Side-chain changes in a minibinder against a Dyella DUF3077 domain-containing protein

Target, the DUF3077 domain-containing protein from Dyella (possibly one domain of it): MSLHSRDTWIALHTQYYVDPKANHHGLMMDAHILLDSAHGMVQMLGDTISEGDMINNDRMASALHGIALLVEMGRRCVAQAELRMMLANHG

Starting 88-residue minibinder: SKSLVEAAIKAAESFAPHGLRVDLPAEEAESYLSFMLSLAKKNEDEEALEKMAPLFYFVRESYKRENGDGDGEEDFSDELEELAEALS

Computed backbone of the complex, before any changes:
């Protein structure tokens, strides 16, 4: 079965999809990387603000929206990993 | 600059998700990167680009989906060069 068919992927949101064959370990690894990315980006923005650099509000807002996306994706990957781990263990 | 584009491509290649896919318009994904990329360039902080690997990956994947052919990787490289030039 082709995993590239959108008919077989499970949508977590209109923009996020999870491979139905992914196990909890892979989803947790993805979540870790996504959250680590969000954490690093927040630190960079905080450092920039601390240094007193002039920042365009619209550009800052876009960066924050990207960070929010990474956090939301990580959060949903964790939730899916938990569900799959529970189903795999049968309780 | 050329080294920034090469680092961004390398960062995108380093993220290999195990079960997640994101279906974002390329322009939306790029808007999330634009300011962070300018900060990394201004600070000459190539290590920071690795922290943005998922976003670079999403942009590359968006171009591949939008083109539907084998040119998506080149479109990603061209767009990164345009972003890097605009940040100069």
């Amino acid at each position: 079965m082709s995993l590239h068919s959108r008919d077989t992927w499970i949508a977590l949101h209109t923009q996020y999809y999870v491979d139905p064959k992914a196990n909890h370990h892979g989803l947790m690894m993805d979540a870790h990387i996504l959250l680590d990315s969000a954490h690093g980006m927040v630190q960079m923005l905080g450092d920039t603000i601390s240094e007193g650099d002039m920042i365009n509000n619209d550009r800052m807002a876009s960066a924050l929206h990207g960070i929010a996306l990474l956090v939301e994706m990580g959060r949903r990957c964790v939730a899916q990993a938990e569900l799959r781990m529970m189903l795999a263990n049968h309780g | 600059s050329k080294s920034l584009v090469e680092a961004a491509i390398k960062a995108a290649e380093s993220f290999a998700p195990h079960g997640l896919r994101v279906d974002l318009p390329a322009e939306e994904a790029e808007s999330y990167l634009s300011f962070m990329l300018s900060l990394a360039k201004k600070n000459e902080d190539e290590e920071a680009l690795e922290k943005m690997a998922p976003l670079f990956y999403f942009v590359r994947e968006s171009y591949k989906r939008e083109n539907g052919d084998g040119d998506g990787e080149e479109d990603f490289s061209d767009e990164l060069e345009e972003l890097a030039e605009a940040l100069s």

The site comprised a target strand (T14 to V18) and a largely hydrophobic helical surface including L34, M41, M44, L45 and M73. Binder strand 1 paired with the target strand, while the loop before it and binder helices 2 and 3 lay against the helical surface. All structures and binding effects reported here were computed, not measured. Each round changed the reference, the best binder up to that point.

Round 1. With M52H, the modelled complex seemed more loosely bound. In binder helix 3, M52 had packed on target M41. Histidine kept that contact and added target G40 and M44, but its polar ring probably suited this methionine-rich patch less than a flexible, nonpolar chain.

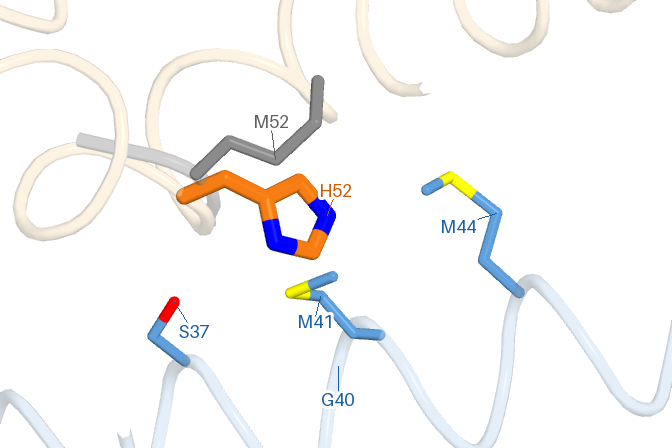
M52H near target S37, G40, M41 and M44, with the old side chain gray, the new one orange and target residues blue. Only one of the repeated predictions is pictured each time, with dashes for its possible hydrogen bonds; the text goes by what most predictions agree on, which may be fewer bonds.

Round 2. Predicted affinity after F35L/P54V stood level with that of the reference, which was retained. In helix 2, leucine covered the same target residues as F35 (L45, I55, R59 and M60), suggesting that an aromatic ring was dispensable. In helix 3, valine kept proline's contact with target L34 and exchanged S37 for L70.

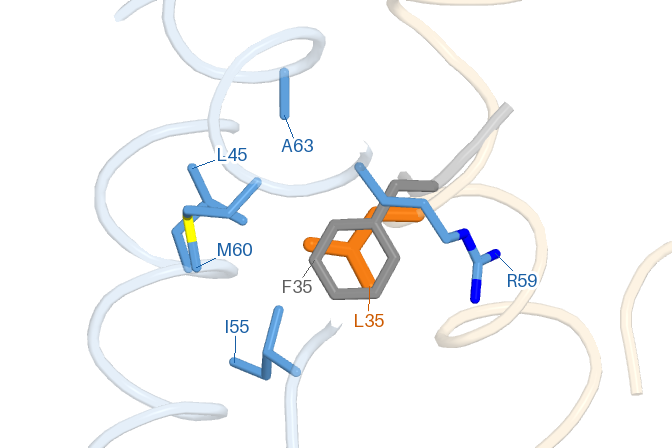
F35L with target L45, I55, R59, M60 and A63.

Round 3. For the F15S variant, binding was expected to be weaker than the reference's. The binder's loop residue F15 had rested on target I33 and L34, whereas serine only grazed I33. A small polar group presumably left these hydrophobic side chains poorly covered.

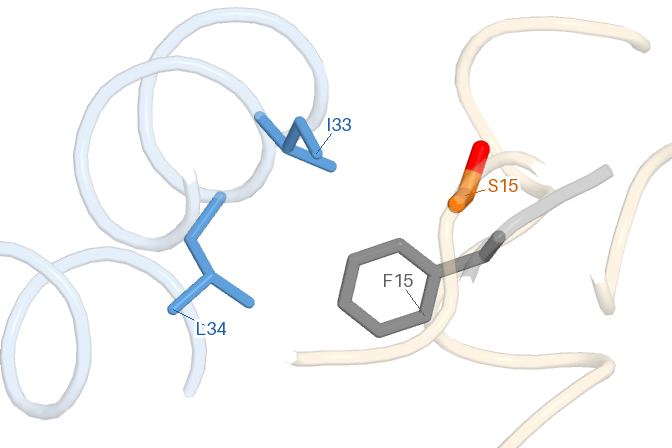
F15S beside target I33 and L34.

Round 4. With L55G, the predicted complex seemed just as tightly bound, and the change was not kept. Glycine gave up the packing of this helix 3 leucine on target M41 and L70. New contacts elsewhere, including binder Y32 on target M41 and a salt bridge from binder K42 to target E51, may have compensated.

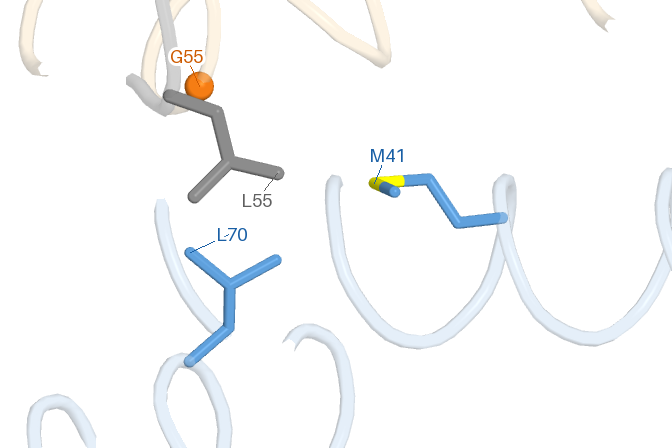
L55G beside target M41 and L70.

Round 5. Computed affinity after L20V stood far above that of the reference, and this variant replaced it. In strand 1, leucine had packed on target L34, M73 and C77. Valine kept M73 and C77, traded L34 for D30, and formed a backbone hydrogen bond to D30. Binder K42 also reached target T48 and D53. Valine's short, β-branched side chain favors strand geometry and may have let the backbone settle closer.

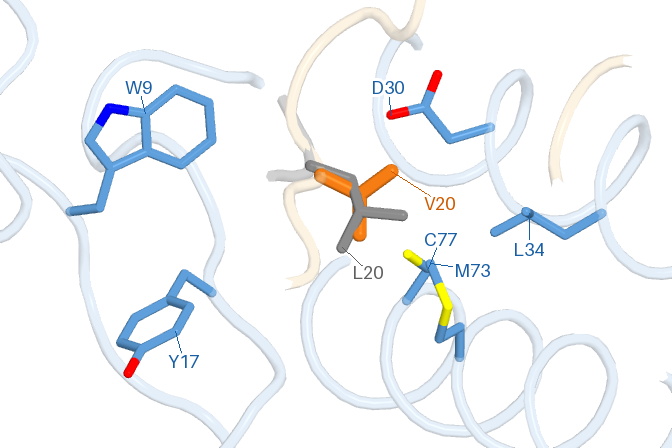
L20V among target W9, Y17, D30, L34, M73 and C77.

Round 6. The K51T variant was expected to bind on par with the reference and was set aside. Threonine in helix 3 lost lysine's salt bridge to target D36, kept the backbone hydrogen bond to S37 and the contact with G40, and added M44. The salt bridge apparently contributed little, or the new packing offset it.

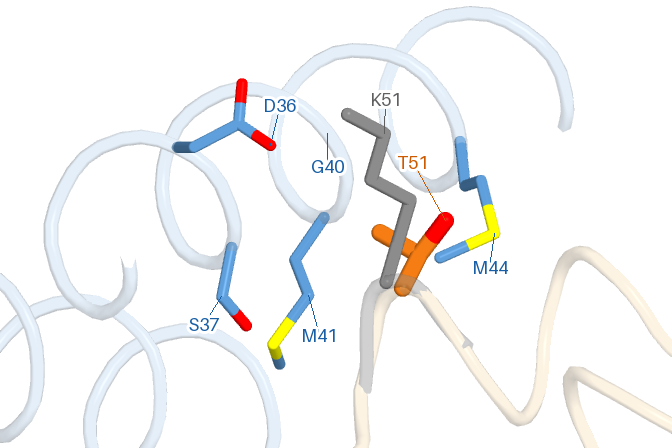
K51T with target D36, S37, G40, M41 and M44.

Round 7. With F58L, the complex was predicted to be more loosely bound. The helix 3 phenylalanine had spanned target L34 and M73, but leucine reached only M73, and binder V20 lost its own contact with M73. The larger ring probably filled this hydrophobic region better.

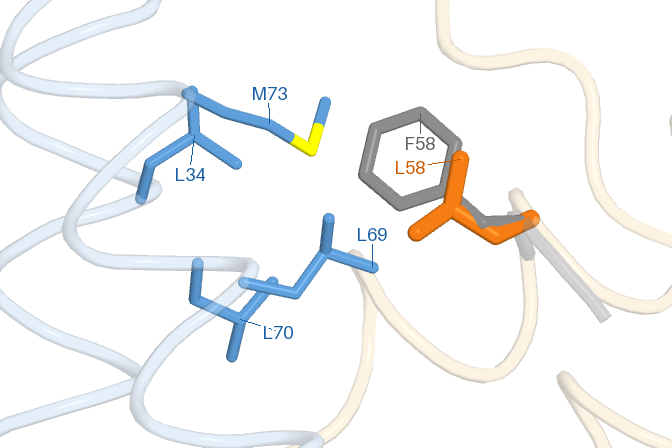
F58L facing target L34, L69, L70 and M73.

Round 8. Predicted affinity after R21E/F35Y fell below that of the reference. Glutamate in strand 1 preserved arginine's backbone pairing with target Y17 and its packing on W9. At binder position 35, tyrosine kept target R59 and A63 while trading M41 and S62 for L45, I55 and M60. A hydroxyl among nonpolar residues, or a negative charge near target D19, could have been responsible; the two were not tested separately.

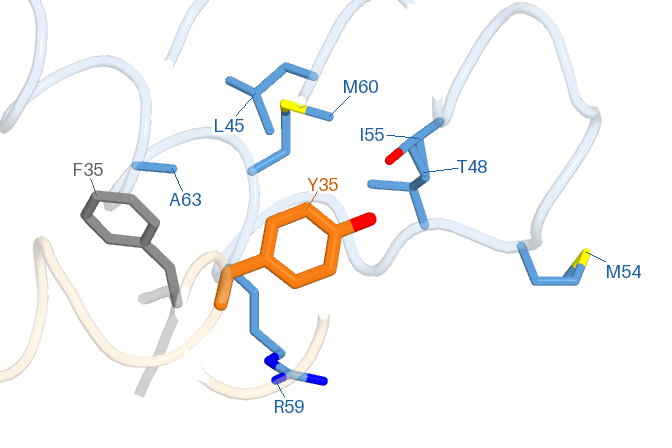
F35Y with target L45, T48, M54, I55, R59, M60 and A63.

Round 9. For H18Y, expected binding matched that of the reference, which stayed in place. Like histidine, tyrosine at this loop position packed on target G26, M29 and D30 and made a backbone hydrogen bond to D30. Histidine's side-chain hydrogen bond to D30 disappeared, so ring packing and the backbone bond seemed sufficient.

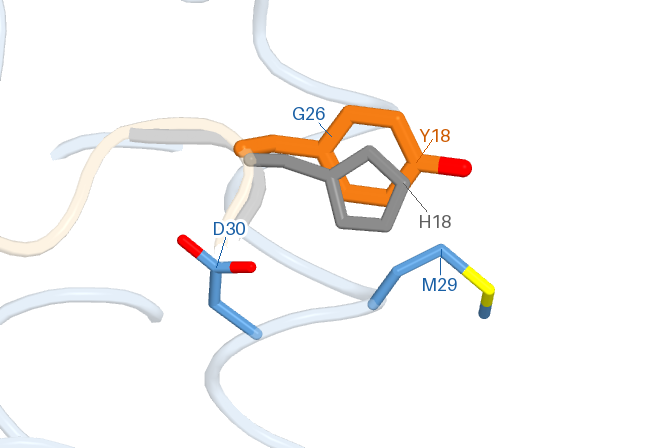
H18Y beside target G26, M29 and D30.

Round 10. With F35H, the modelled complex seemed much more loosely bound. Histidine kept target R59 and A63 and gained I55, but lost M41 and S62. Together with the leucine and tyrosine variants, this suggested that binder position 35 needed a nonpolar side chain, and that burying polar ring atoms there was costly.

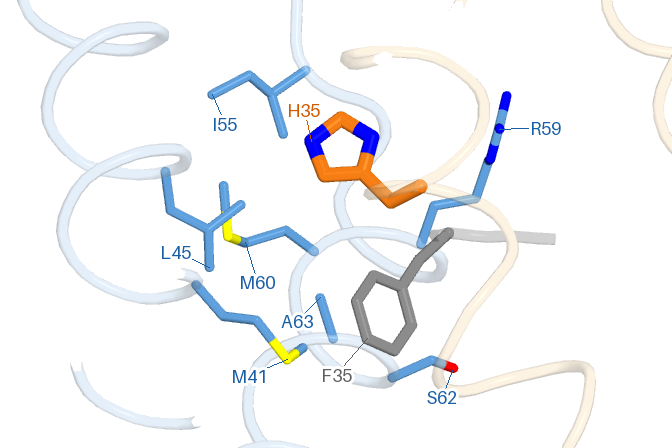
F35H among target M41, L45, I55, R59, M60, S62 and A63.

Round 11. Computed affinity after V22A/M36W stood above that of the reference, and both changes were carried forward. In strand 1, alanine touched target Y16 where valine had touched M73. In helix 2, M36 had no stable target contact in the reference, whereas tryptophan packed on target M41, A63 and I67. The indole plausibly filled spare hydrophobic space, although neither change was tested alone.

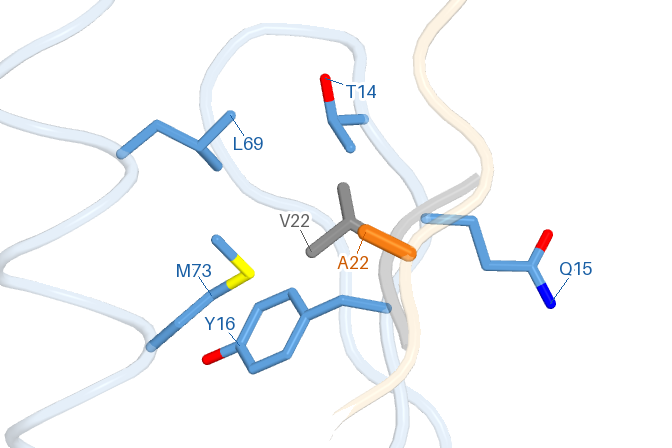
V22A near target T14, Q15, Y16, L69 and M73.

Round 12. The R21G/E28Q variant was expected to bind far more weakly than the reference. Binder R21 had paired with and packed on target Y17, while E28 in helix 2 only brushed target H13. The variant could not be placed reliably on the target, so its contacts offered no explanation.

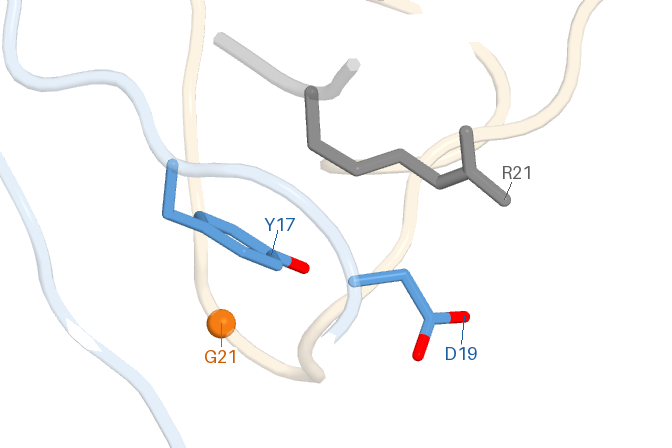
R21G with target Y17 and D19, the variant overlaid on the earlier design's pose.

Round 13. With M52Q, the predicted complex seemed more loosely bound. Binder M52 had packed on target M41 and M44, and glutamine retained only M41. As with histidine, a polar group appeared to be a poor partner for these methionines, even on a chain of similar length.

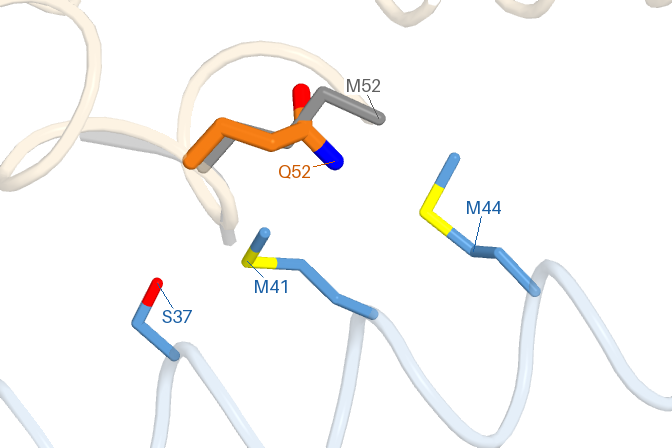
M52Q beside target S37, M41 and M44.

Round 14. Predicted affinity after R21G/K51T lay far below that of the reference. The changes removed the arginine that packed on target Y17 and the lysine that bridged to target D36 and touched M44. The variant's binding position was uncertain, leaving the cause unresolved. K51T alone had been tolerated on an earlier reference.

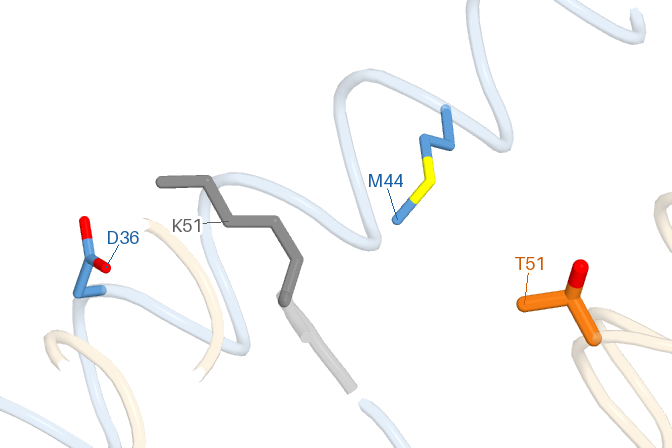
K51T with target D36 and M44, the variant overlaid on the earlier design's pose.

Round 15. For R21G alone, binding was expected to be on par with the reference's, and the change was not adopted. Glycine lost the packing on target Y17 but preserved the backbone pairing, which seemed to be what mattered. The losses in rounds 12 and 14 therefore pointed to the accompanying changes or to the combinations, though both models were uncertain.

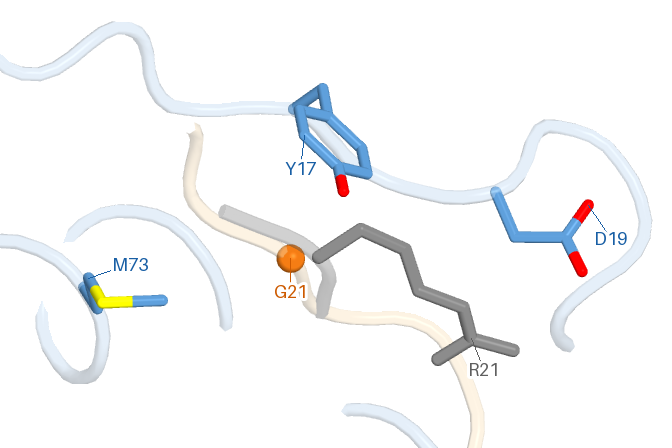
R21G near target Y17, D19 and M73.

Round 16. With G19K/N43M, the complex was predicted to be much more loosely bound, and no reliable pose emerged. The binder's loop residue G19 had made backbone hydrogen bonds to target D19 and D30, while N43 in helix 2 had no persistent target contact. Lysine may have crowded the loop or disfavored a conformation open to glycine, but an effect of N43M could not be excluded.

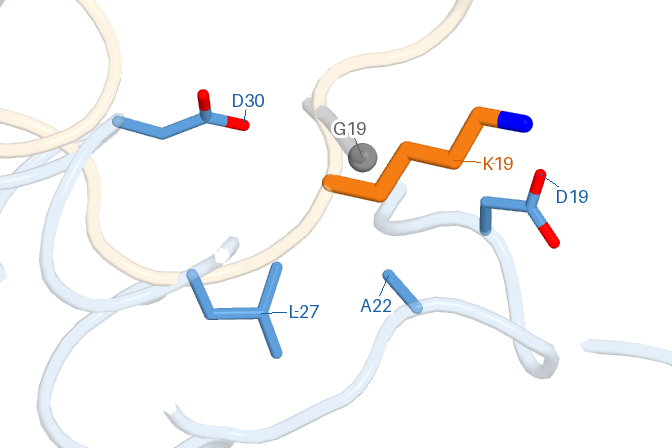
G19K with target D19, A22, L27 and D30, the variant overlaid on the earlier design's pose.

Round 17. Computed affinity after A22Y/D23E stood below that of the reference. Tyrosine kept alanine's contact with target Y16 and added M73. Glutamate, just past strand 1, kept the backbone pairing with target Q15, shifted its packing from Q15 to Y17 and formed a salt bridge with R6. However, binder V20 lost target L34 and M73, suggesting that the bulkier pair disturbed the strand's fit.

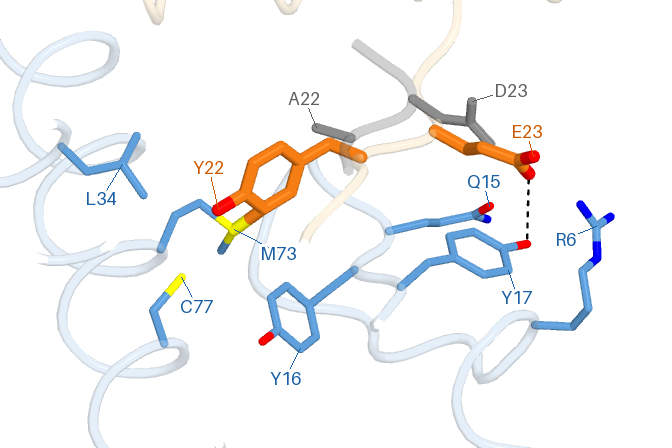
A22Y/D23E among target R6, Q15, Y16, Y17, L34, M73 and C77.

The best design was the round 11 variant, carrying L20V/V22A/M36W. It had a confidently modelled interface and was predicted to bind far more strongly than the starting design.

Final sequence: SKSLVEAAIKAAESFAPHGVRADLPAEEAESYLSFWLSLAKKNEDEEALEKMAPLFYFVRESYKRENGDGDGEEDFSDELEELAEALS

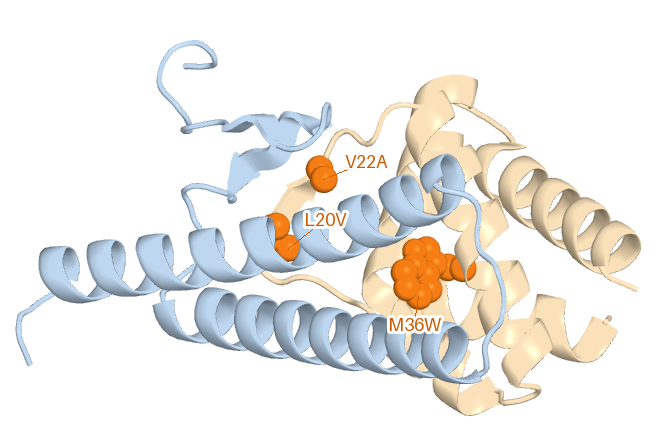
The final complex, with the target pale blue, the binder pale orange and side chains that differ from the start shown as orange spheres.

Overall, the predictions favored a binder whose residues 18 to 23 made backbone hydrogen bonds to target Q15, Y17, D19 and D30. Compact side chains suited this segment: valine at 20, which gave the clearest single gain, and, less certainly, glycine at 19 and alanine at 22. Over the target helices, they favored hydrophobic binder residues: F15 on target I33 and L34, phenylalanine or possibly leucine at 35 near L45 and I55, M52 on M41 and M44, and F58 on M73. Tryptophan at 36, against target M41, A63 and I67, was favored in combination with A22.

Binder positions 18, 21, 51 and 55 each tolerated a single change, although R21G and K51T together were predicted to be damaging. The predictions argued against polar side chains at 15, 35 and 52, a smaller residue at 58, and added bulk at 22 and 23 together. Extra contacts or a new salt bridge did not by themselves ensure stronger predicted binding.